# Substitutions in a minibinder against a nucleotidyl transferase domain protein

The target is a polymerase nucleotidyl transferase domain-containing protein from Pseudomonadota.

Target sequence: MTAGEIATYLLGSCRSLEQFEAYMFGSALRGIGEDVDILVVGPGGEALLQLKRELRAAGEFLPLHVLYMLPSEERRTDFVARQKCVPLRRLMAAVES

Starting minibinder, the first baseline: SRRVFEQLEALLRELGEAVKRAARDPELVDISGEAGLYLIRQEAKAKDRAAAIEALRTRLDIAESLVAGSAEGERIVAEYRRRLERIARQ

Computed backbone of the complex, before any changes:
């Protein structure tokens, strides 16, 4: 599956992602390697627990490696910029256009 | 050196286990810890000791917020912050 196909699948199957900023990073963006690196940034609590259940189910079909950050953590580490993360919605939009 | 990065990884894993008992949401501690390990390992590959120490300082700040309101949790975070600063002075 391409990065855009993966993003479309995740956004369609994991409805709780609407409450998070979700990104792909790492070698999956280059079509290299097996693991699909995903970053989710957003609130904890019940929203995160539900998202974890959805991502675990999606992980049966994709080799997901999911990292989670609070918004304050992403801001402090500048992870999105440093790792050149790409929003899943941008990847999905590229396929659909 | 490699020894410092190994100490930082061990400290982060120990912190995660210790904080889980005091945190309201233990699963959030697990997921947040994975991001910390990833960052420390990236800085180890780059041989950037100062960046790795700063990554762990950020994780301690997050752990502090996850245990806010728990005296035991706050003691745990303070203990691990002291250990980190000892490592930073090596």
């Amino acid at each position: 599956m391409t990065a855009g196909e993966i993003a479309t699948y995740l956004l369609g199957s994991c409805r709780s992602l609407e409450q998070f900023e979700a990104y792909m990073f790492g070698s999956a963006l280059r079509g290299i390697g097996e693991d699909v690196d995903i970053l989710v940034v957003g609130p904890g609590g019940e929203a995160l627990l539900q998202l974890k259940r959805e991502l675990r189910a999606a992980g049966e079909f994709l080799p997901l490696h999911v990292l989670y950050m609070l918004p304050s953590e992403e801001r402090r580490t500048d992870f999105v910029a440093r790792q050149k993360c790409v929003p899943l919605r941008r990847l999905m939009a590229a396929v659909e256009s | 050196s490699r020894r410092v990065f190994e100490q930082l990884e061990a400290l982060l894993r120990e912190l995660g286990e210790a904080v889980k008992r005091a945190a309201r949401d233990p699963e959030l501690v697990d997921i947040s810890g994975e991001a910390g390990l990833y960052l420390i390992r990236q800085e180890a590959k780059a041989k950037d000791r100062a960046a790795a120490i700063e990554a762990l300082r950020t994780r301690l700040d997050i752990a502090e917020s996850l245990v806010a309101g728990s005296a035991e949790g706050e003691r745990i975070v303070a203990e691990y912050r002291r250990r980190l600063e000892r490592i930073a002075r090596q």

All structures and outcomes here are computed rather than measured, so the effect of each sequence change is a prediction.

## Design 1

Q: R57D and I62R change two residues in binder helix 3. Arg57 makes no steady contact, while Ile62 rests against target Glu73. Is this variant predicted to bind more tightly or more loosely than the baseline?

A: More loosely. No reliable binding arrangement emerges. Arginine might seem a natural partner for Glu73, but any such benefit does not show in this pair.

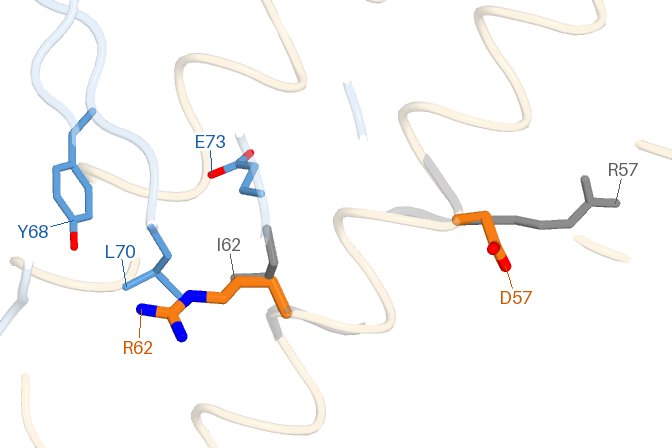
I62R and R57D overlaid on the baseline pose near target Tyr68, Leu70 and Glu73, with old side chains gray, new ones orange and target residues blue. These views use one predicted model apiece and draw its polar contacts as dashes; the description keeps to bonds found in a majority of the models.

## Design 2

Q: I31H, A35F and L39F put rings along binder helix 2. Ile31 touches target Leu48, Lys52 and Tyr68; Ala35 touches Met69; and Leu39 touches Met69, Thr77 and Phe79. Which way does predicted affinity shift?

A: Downward. The binder's placement becomes uncertain. The rings may crowd a largely nonpolar surface, though none can be blamed individually.

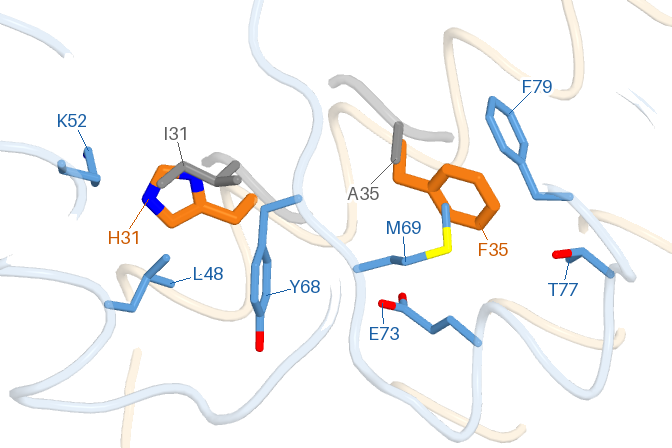
A35F and I31H with target Leu48, Lys52, Tyr68 and Met69.

## Design 3

Q: E54R reverses a charge in binder helix 3, where Glu54 has no steady target contact. Up, down or flat: predicted binding?

A: About flat, so the baseline stays. Arg54 finds no lasting partner either, which probably explains the indifference. Elsewhere, binder Leu28 loses contact with target Tyr68.

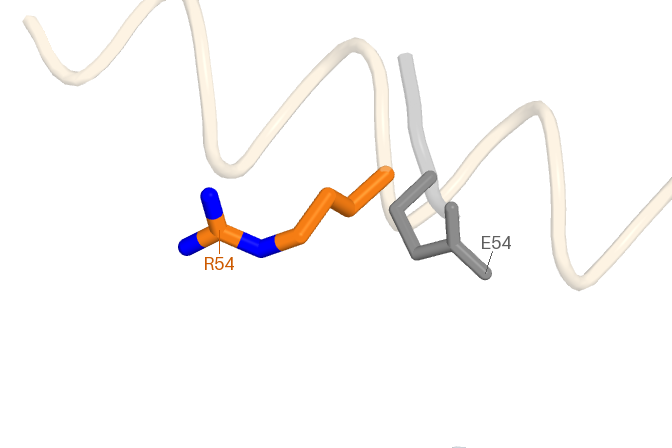
E54R, with no target residue close enough to draw.

## Design 4

Q: E27G, A35L and Y38H alter binder helix 2. Glu27 touches target Leu49 and forms a salt bridge with Lys52, Ala35 meets Met69, and Tyr38 lies against Phe25, Leu67, Phe79 and Gln83. Is the expected binding tighter or looser?

A: Looser, with no dependable pose. Glycine cannot form the salt bridge and tends to weaken helices, leucine needs more room than alanine, and histidine offers less nonpolar surface than tyrosine. Any of these could contribute.

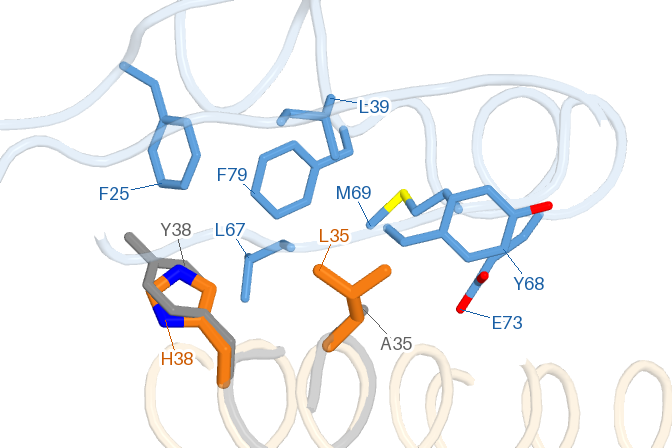
Y38H and A35L overlaid on the baseline pose, with target Phe25, Leu67, Met69 and Phe79.

## Design 5

Q: D25S changes a binder loop residue that grazes target Gly45 and Leu49. In helix 2, I31F replaces the contact with target Leu48, Lys52 and Tyr68, and E34F replaces a light touch on Leu67. In which direction does predicted affinity move?

A: Downward. The complex is not modelled with confidence. Position 31 may not suit a rigid ring, as in Design 2, but both designs carry other changes.

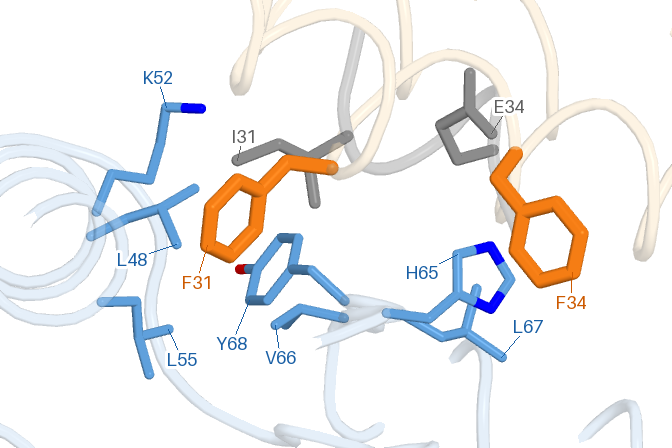
I31F and E34F with target Leu48, Lys52, Leu67 and Tyr68.

## Design 6

Q: L39F alone enlarges the helix 2 residue that meets target Met69, Thr77 and Phe79. Up, down or flat: computed binding?

A: Down. This substitution is enough to leave the docking unresolved. Both side chains are hydrophobic, so the likely problem is the size or shape of the ring.

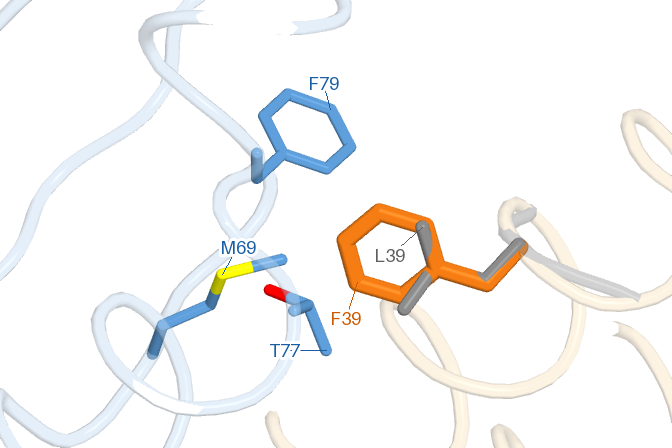
L39F overlaid on the baseline pose, with target Met69, Thr77 and Phe79.

## Design 7

Q: D25N, L28D and I62K come together. Binder Asp25 brushes target Gly45 and Leu49, Leu28 sits against Leu48 and Tyr68, and Ile62 meets Glu73. Is this a tighter or a looser binder in the prediction?

A: Looser. No trustworthy pose results. Trading hydrophobic contact residues for charged ones is a plausible cause, since charges are costly to shield from water.

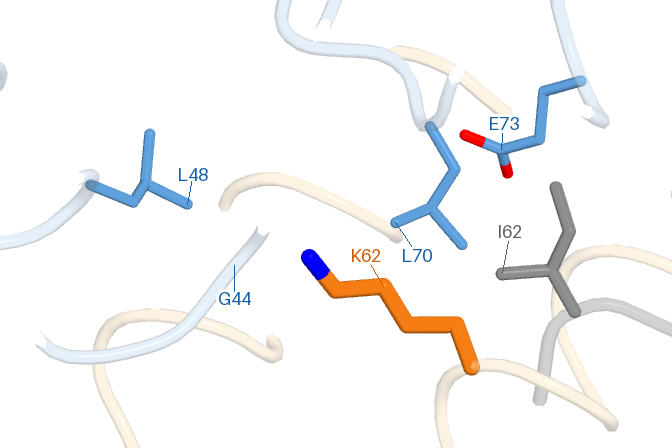
I62K with target Leu48, Leu70 and Glu73.

## Design 8

Q: I31M and A46R both fall in binder helix 2. Ile31 contacts target Leu48, Lys52 and Tyr68, while Ala46 has no steady partner. Which way does expected affinity go?

A: Upward, and this design becomes the baseline. Met31 keeps the same neighbors, and binder Ser32 gains a hydrogen bond to target Glu73. Arg46 lies near target Arg82, a normally unfavorable meeting of like charges. Flexible, unbranched methionine may fit better than isoleucine, but neither substitution is tested alone.

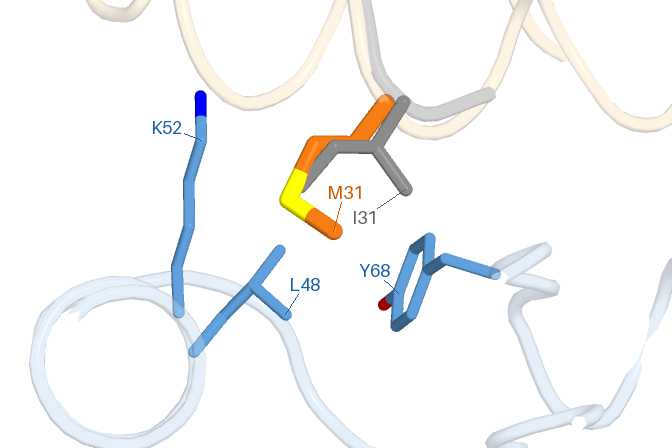
I31M with target Leu48, Lys52 and Tyr68.

## Design 9

Q: E43Y replaces the helix 2 glutamate that pairs with target Arg82, and I62F replaces the helix 3 contact with target Glu73. Up, down or flat: predicted binding?

A: Down. The binder shifts, with Tyr43 against target Arg76 and Thr77, and Phe62 against Leu48. Binder Asp25 gains a salt bridge to Lys52, and Leu28 trades Tyr68 for Leu49. Met31 leaves Lys52, and the Ser32 hydrogen bond disappears. The new contacts apparently fail to repay these losses and that of the Arg82 salt bridge.

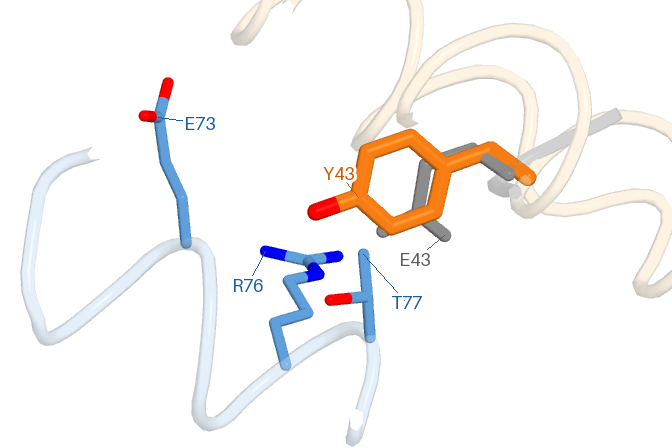
E43Y with target Glu73, Arg76 and Thr77, with the baseline binder overlaid on the new pose.

## Design 10

Q: I62R now appears alone, replacing the isoleucine beside target Glu73. Is modelled binding tighter or looser than the baseline's?

A: Looser. Arg62 touches target Leu70 and Glu73 without forming a salt bridge. Binder Asp25 pairs with Lys52, Thr58 meets Glu73, and Leu28 trades Tyr68 for Leu48, while Ser32 loses its bond to Glu73. Since the lysine and phenylalanine designs also fall short, position 62 may prefer a compact, nonpolar side chain.

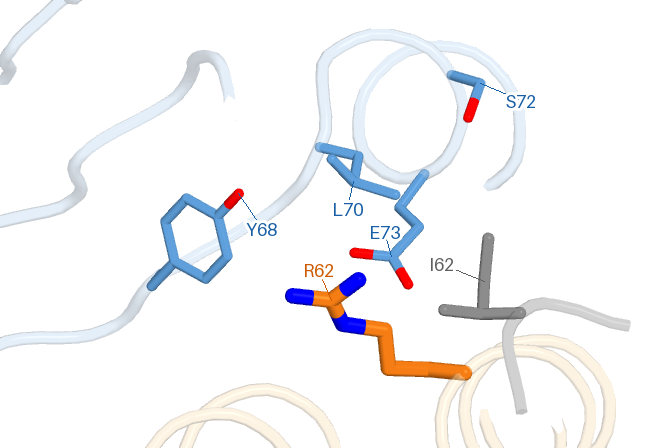
I62R with target Tyr68, Leu70, Ser72 and Glu73.

## Design 11

Q: L39N and E43F alter binder helix 2, where Leu39 lies against target Thr77 and Phe79, and Glu43 pairs with Arg82. In which direction does computed affinity shift?

A: Sharply downward, with no credible pose. The pair puts a polar group on a hydrophobic patch and removes the charge facing an arginine, so both may hurt.

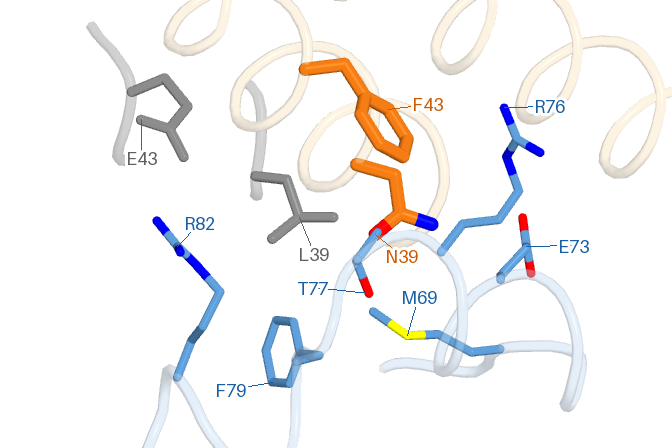
L39N and E43F with target Thr77, Phe79 and Arg82.

## Design 12

Q: E54R and R57D in binder helix 3 join A68K in a loop. None of the old residues contacts the target steadily. Up, down or flat: expected binding?

A: Up, and all three substitutions enter the baseline. Asp57 forms a salt bridge with target Arg76, which Arg54 just brushes, while Lys68 has no steady partner. Binder Leu39 regains Met69, Gln42 meets Gln83, and Arg46 hydrogen-bonds to the backbone of Arg82, though the Ser32 bond is lost. The new salt bridge is a plausible source of the gain, but it is not isolated. In Design 1, I62R may have masked any benefit of R57D.

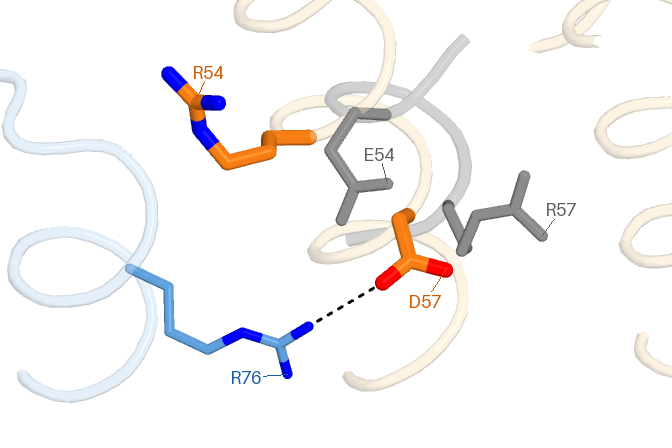
E54R and R57D with target Arg76.

## Design 13

Q: R59F replaces a helix 3 arginine that forms a salt bridge with target Glu73 in the starting design but only grazes it in the baseline. Is predicted binding tighter or looser?

A: Much tighter, making this the new baseline. Phe59 has no steady target contact. Binder Ser32 recovers its hydrogen bond to Glu73, while Glu27 loses some contact with Lys52. Phenylalanine may stabilize the binder's fold or free Glu73 for Ser32, but the contacts alone do not explain so large a gain.

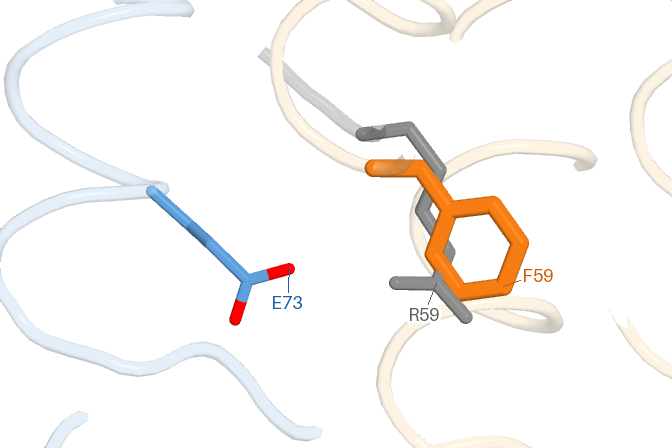
R59F with target Glu73.

## Design 14

Q: Y38W and E43Q are conservative changes in binder helix 2. Tyr38 nestles among target Phe25, Leu67, Phe79 and Gln83, and Glu43 pairs with Arg82. Which way does predicted affinity move?

A: Steeply downward. The binder no longer docks convincingly. Tryptophan may be too large for the site, and neutral glutamine cannot form a salt bridge, but their effects cannot be separated.

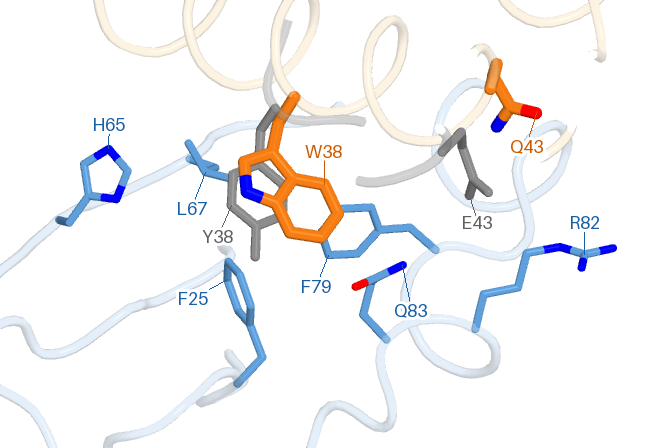
Y38W and E43Q with target Phe25, Leu67, Phe79, Arg82 and Gln83.

## Design 15

Q: Y38M replaces the same tyrosine beside target Phe25, Leu67, Phe79 and Gln83, while A51G changes a helix 3 alanine that skims target Arg82. Up, down or flat: modelled binding?

A: Far down, and the pose is uncertain. Together with the histidine and tryptophan designs, this suggests a site that suits tyrosine's particular shape. Glycine could also destabilize helix 3.

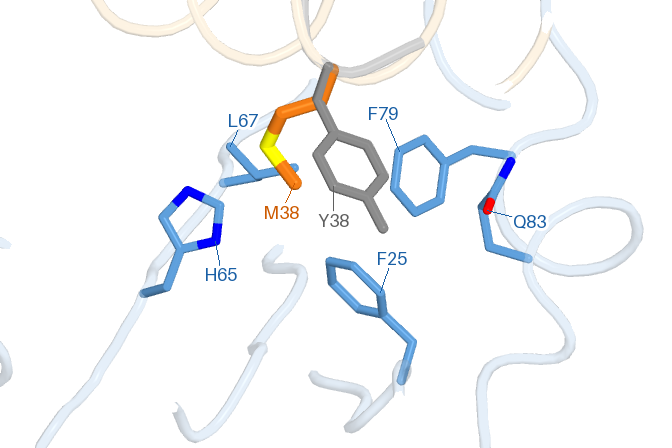
Y38M overlaid on the baseline pose, with target Phe25, Leu67, Phe79 and Gln83.

## Design 16

Q: S32A removes the helix 2 hydroxyl that hydrogen-bonds to target Glu73. Is the variant expected to bind more tightly or more loosely?

A: Much more loosely. No well-defined complex remains. The hydroxyl probably satisfies the Glu73 carboxylate within the interface. Its importance may depend on context, since Design 12 improves while keeping the serine but losing the bond.

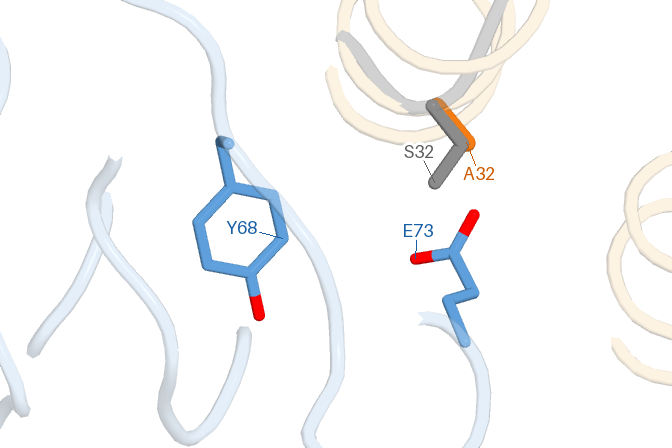
S32A overlaid on the baseline pose, with target Tyr68 and Glu73.

## Design 17

Q: L39A, Q42R and D61S span two binder helices. Leu39 touches target Thr77 and Phe79, Gln42 touches Gln83, and Asp61 forms a salt bridge with Arg76. In which direction does computed affinity shift?

A: Strongly downward, with the binder's position in doubt. Lost hydrophobic contact, added positive charge near target Arg82 and a lost salt bridge could each play a part.

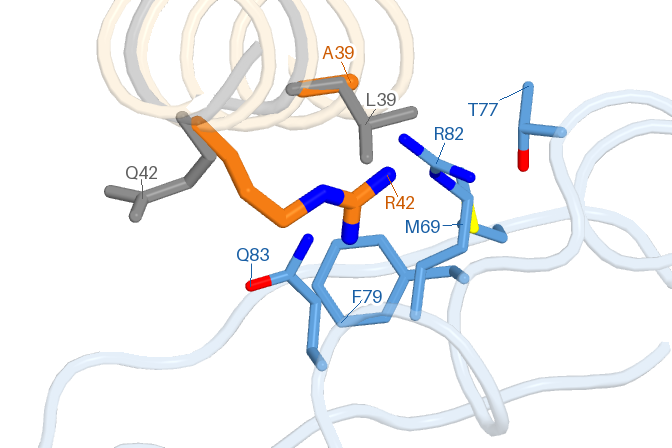
L39A and Q42R overlaid on the baseline pose, with target Thr77, Phe79, Arg82 and Gln83.

## The best design

Design 13 is the best overall, with a confidently modelled interface and far stronger predicted binding than the start. It carries I31M, A46R, E54R, R57D, R59F and A68K.

Final sequence: SRRVFEQLEALLRELGEAVKRAARDPELVDMSGEAGLYLIRQEAKRKDRAAAIRALDTFLDIAESLVKGSAEGERIVAEYRRRLERIARQ

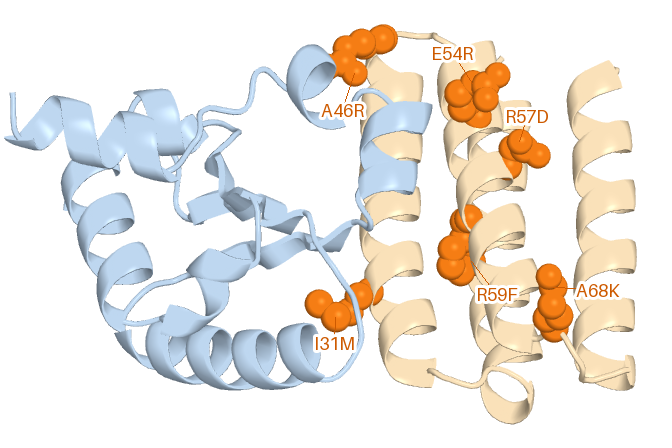
The whole final complex, with the target pale blue, the binder pale orange and side chains that differ from the start as orange spheres.

## What this target wants from a binder

The predictions favor a closely fitted, mostly nonpolar face on binder helix 2. Leu28 meets target Tyr68, flexible Met31 meets Leu48, Lys52 and Tyr68, and small Ala35 meets Met69. Tyr38 lies among target Phe25, Leu67, Phe79 and Gln83, with medium-sized Leu39 against Thr77 and Phe79.

Around that face, they favor acidic residues opposite the target's positive charges: binder Glu27 for Lys52, Glu43 and Asp48 for Arg82, and Asp57 and Asp61 for Arg76. Target Glu73 appears best served by the hydroxyl of Ser32, with compact Ile62 alongside and phenylalanine rather than arginine at binder position 59, away from direct contact.

The clearest changes to avoid are S32A, L39F and I62R, each of which lowers predicted binding on its own. Combined substitutions also caution, less directly, against rings at binder position 31, bulk at 35, small or polar residues at 39, replacing Tyr38, and removing the acidic partners of the target's lysine and arginines.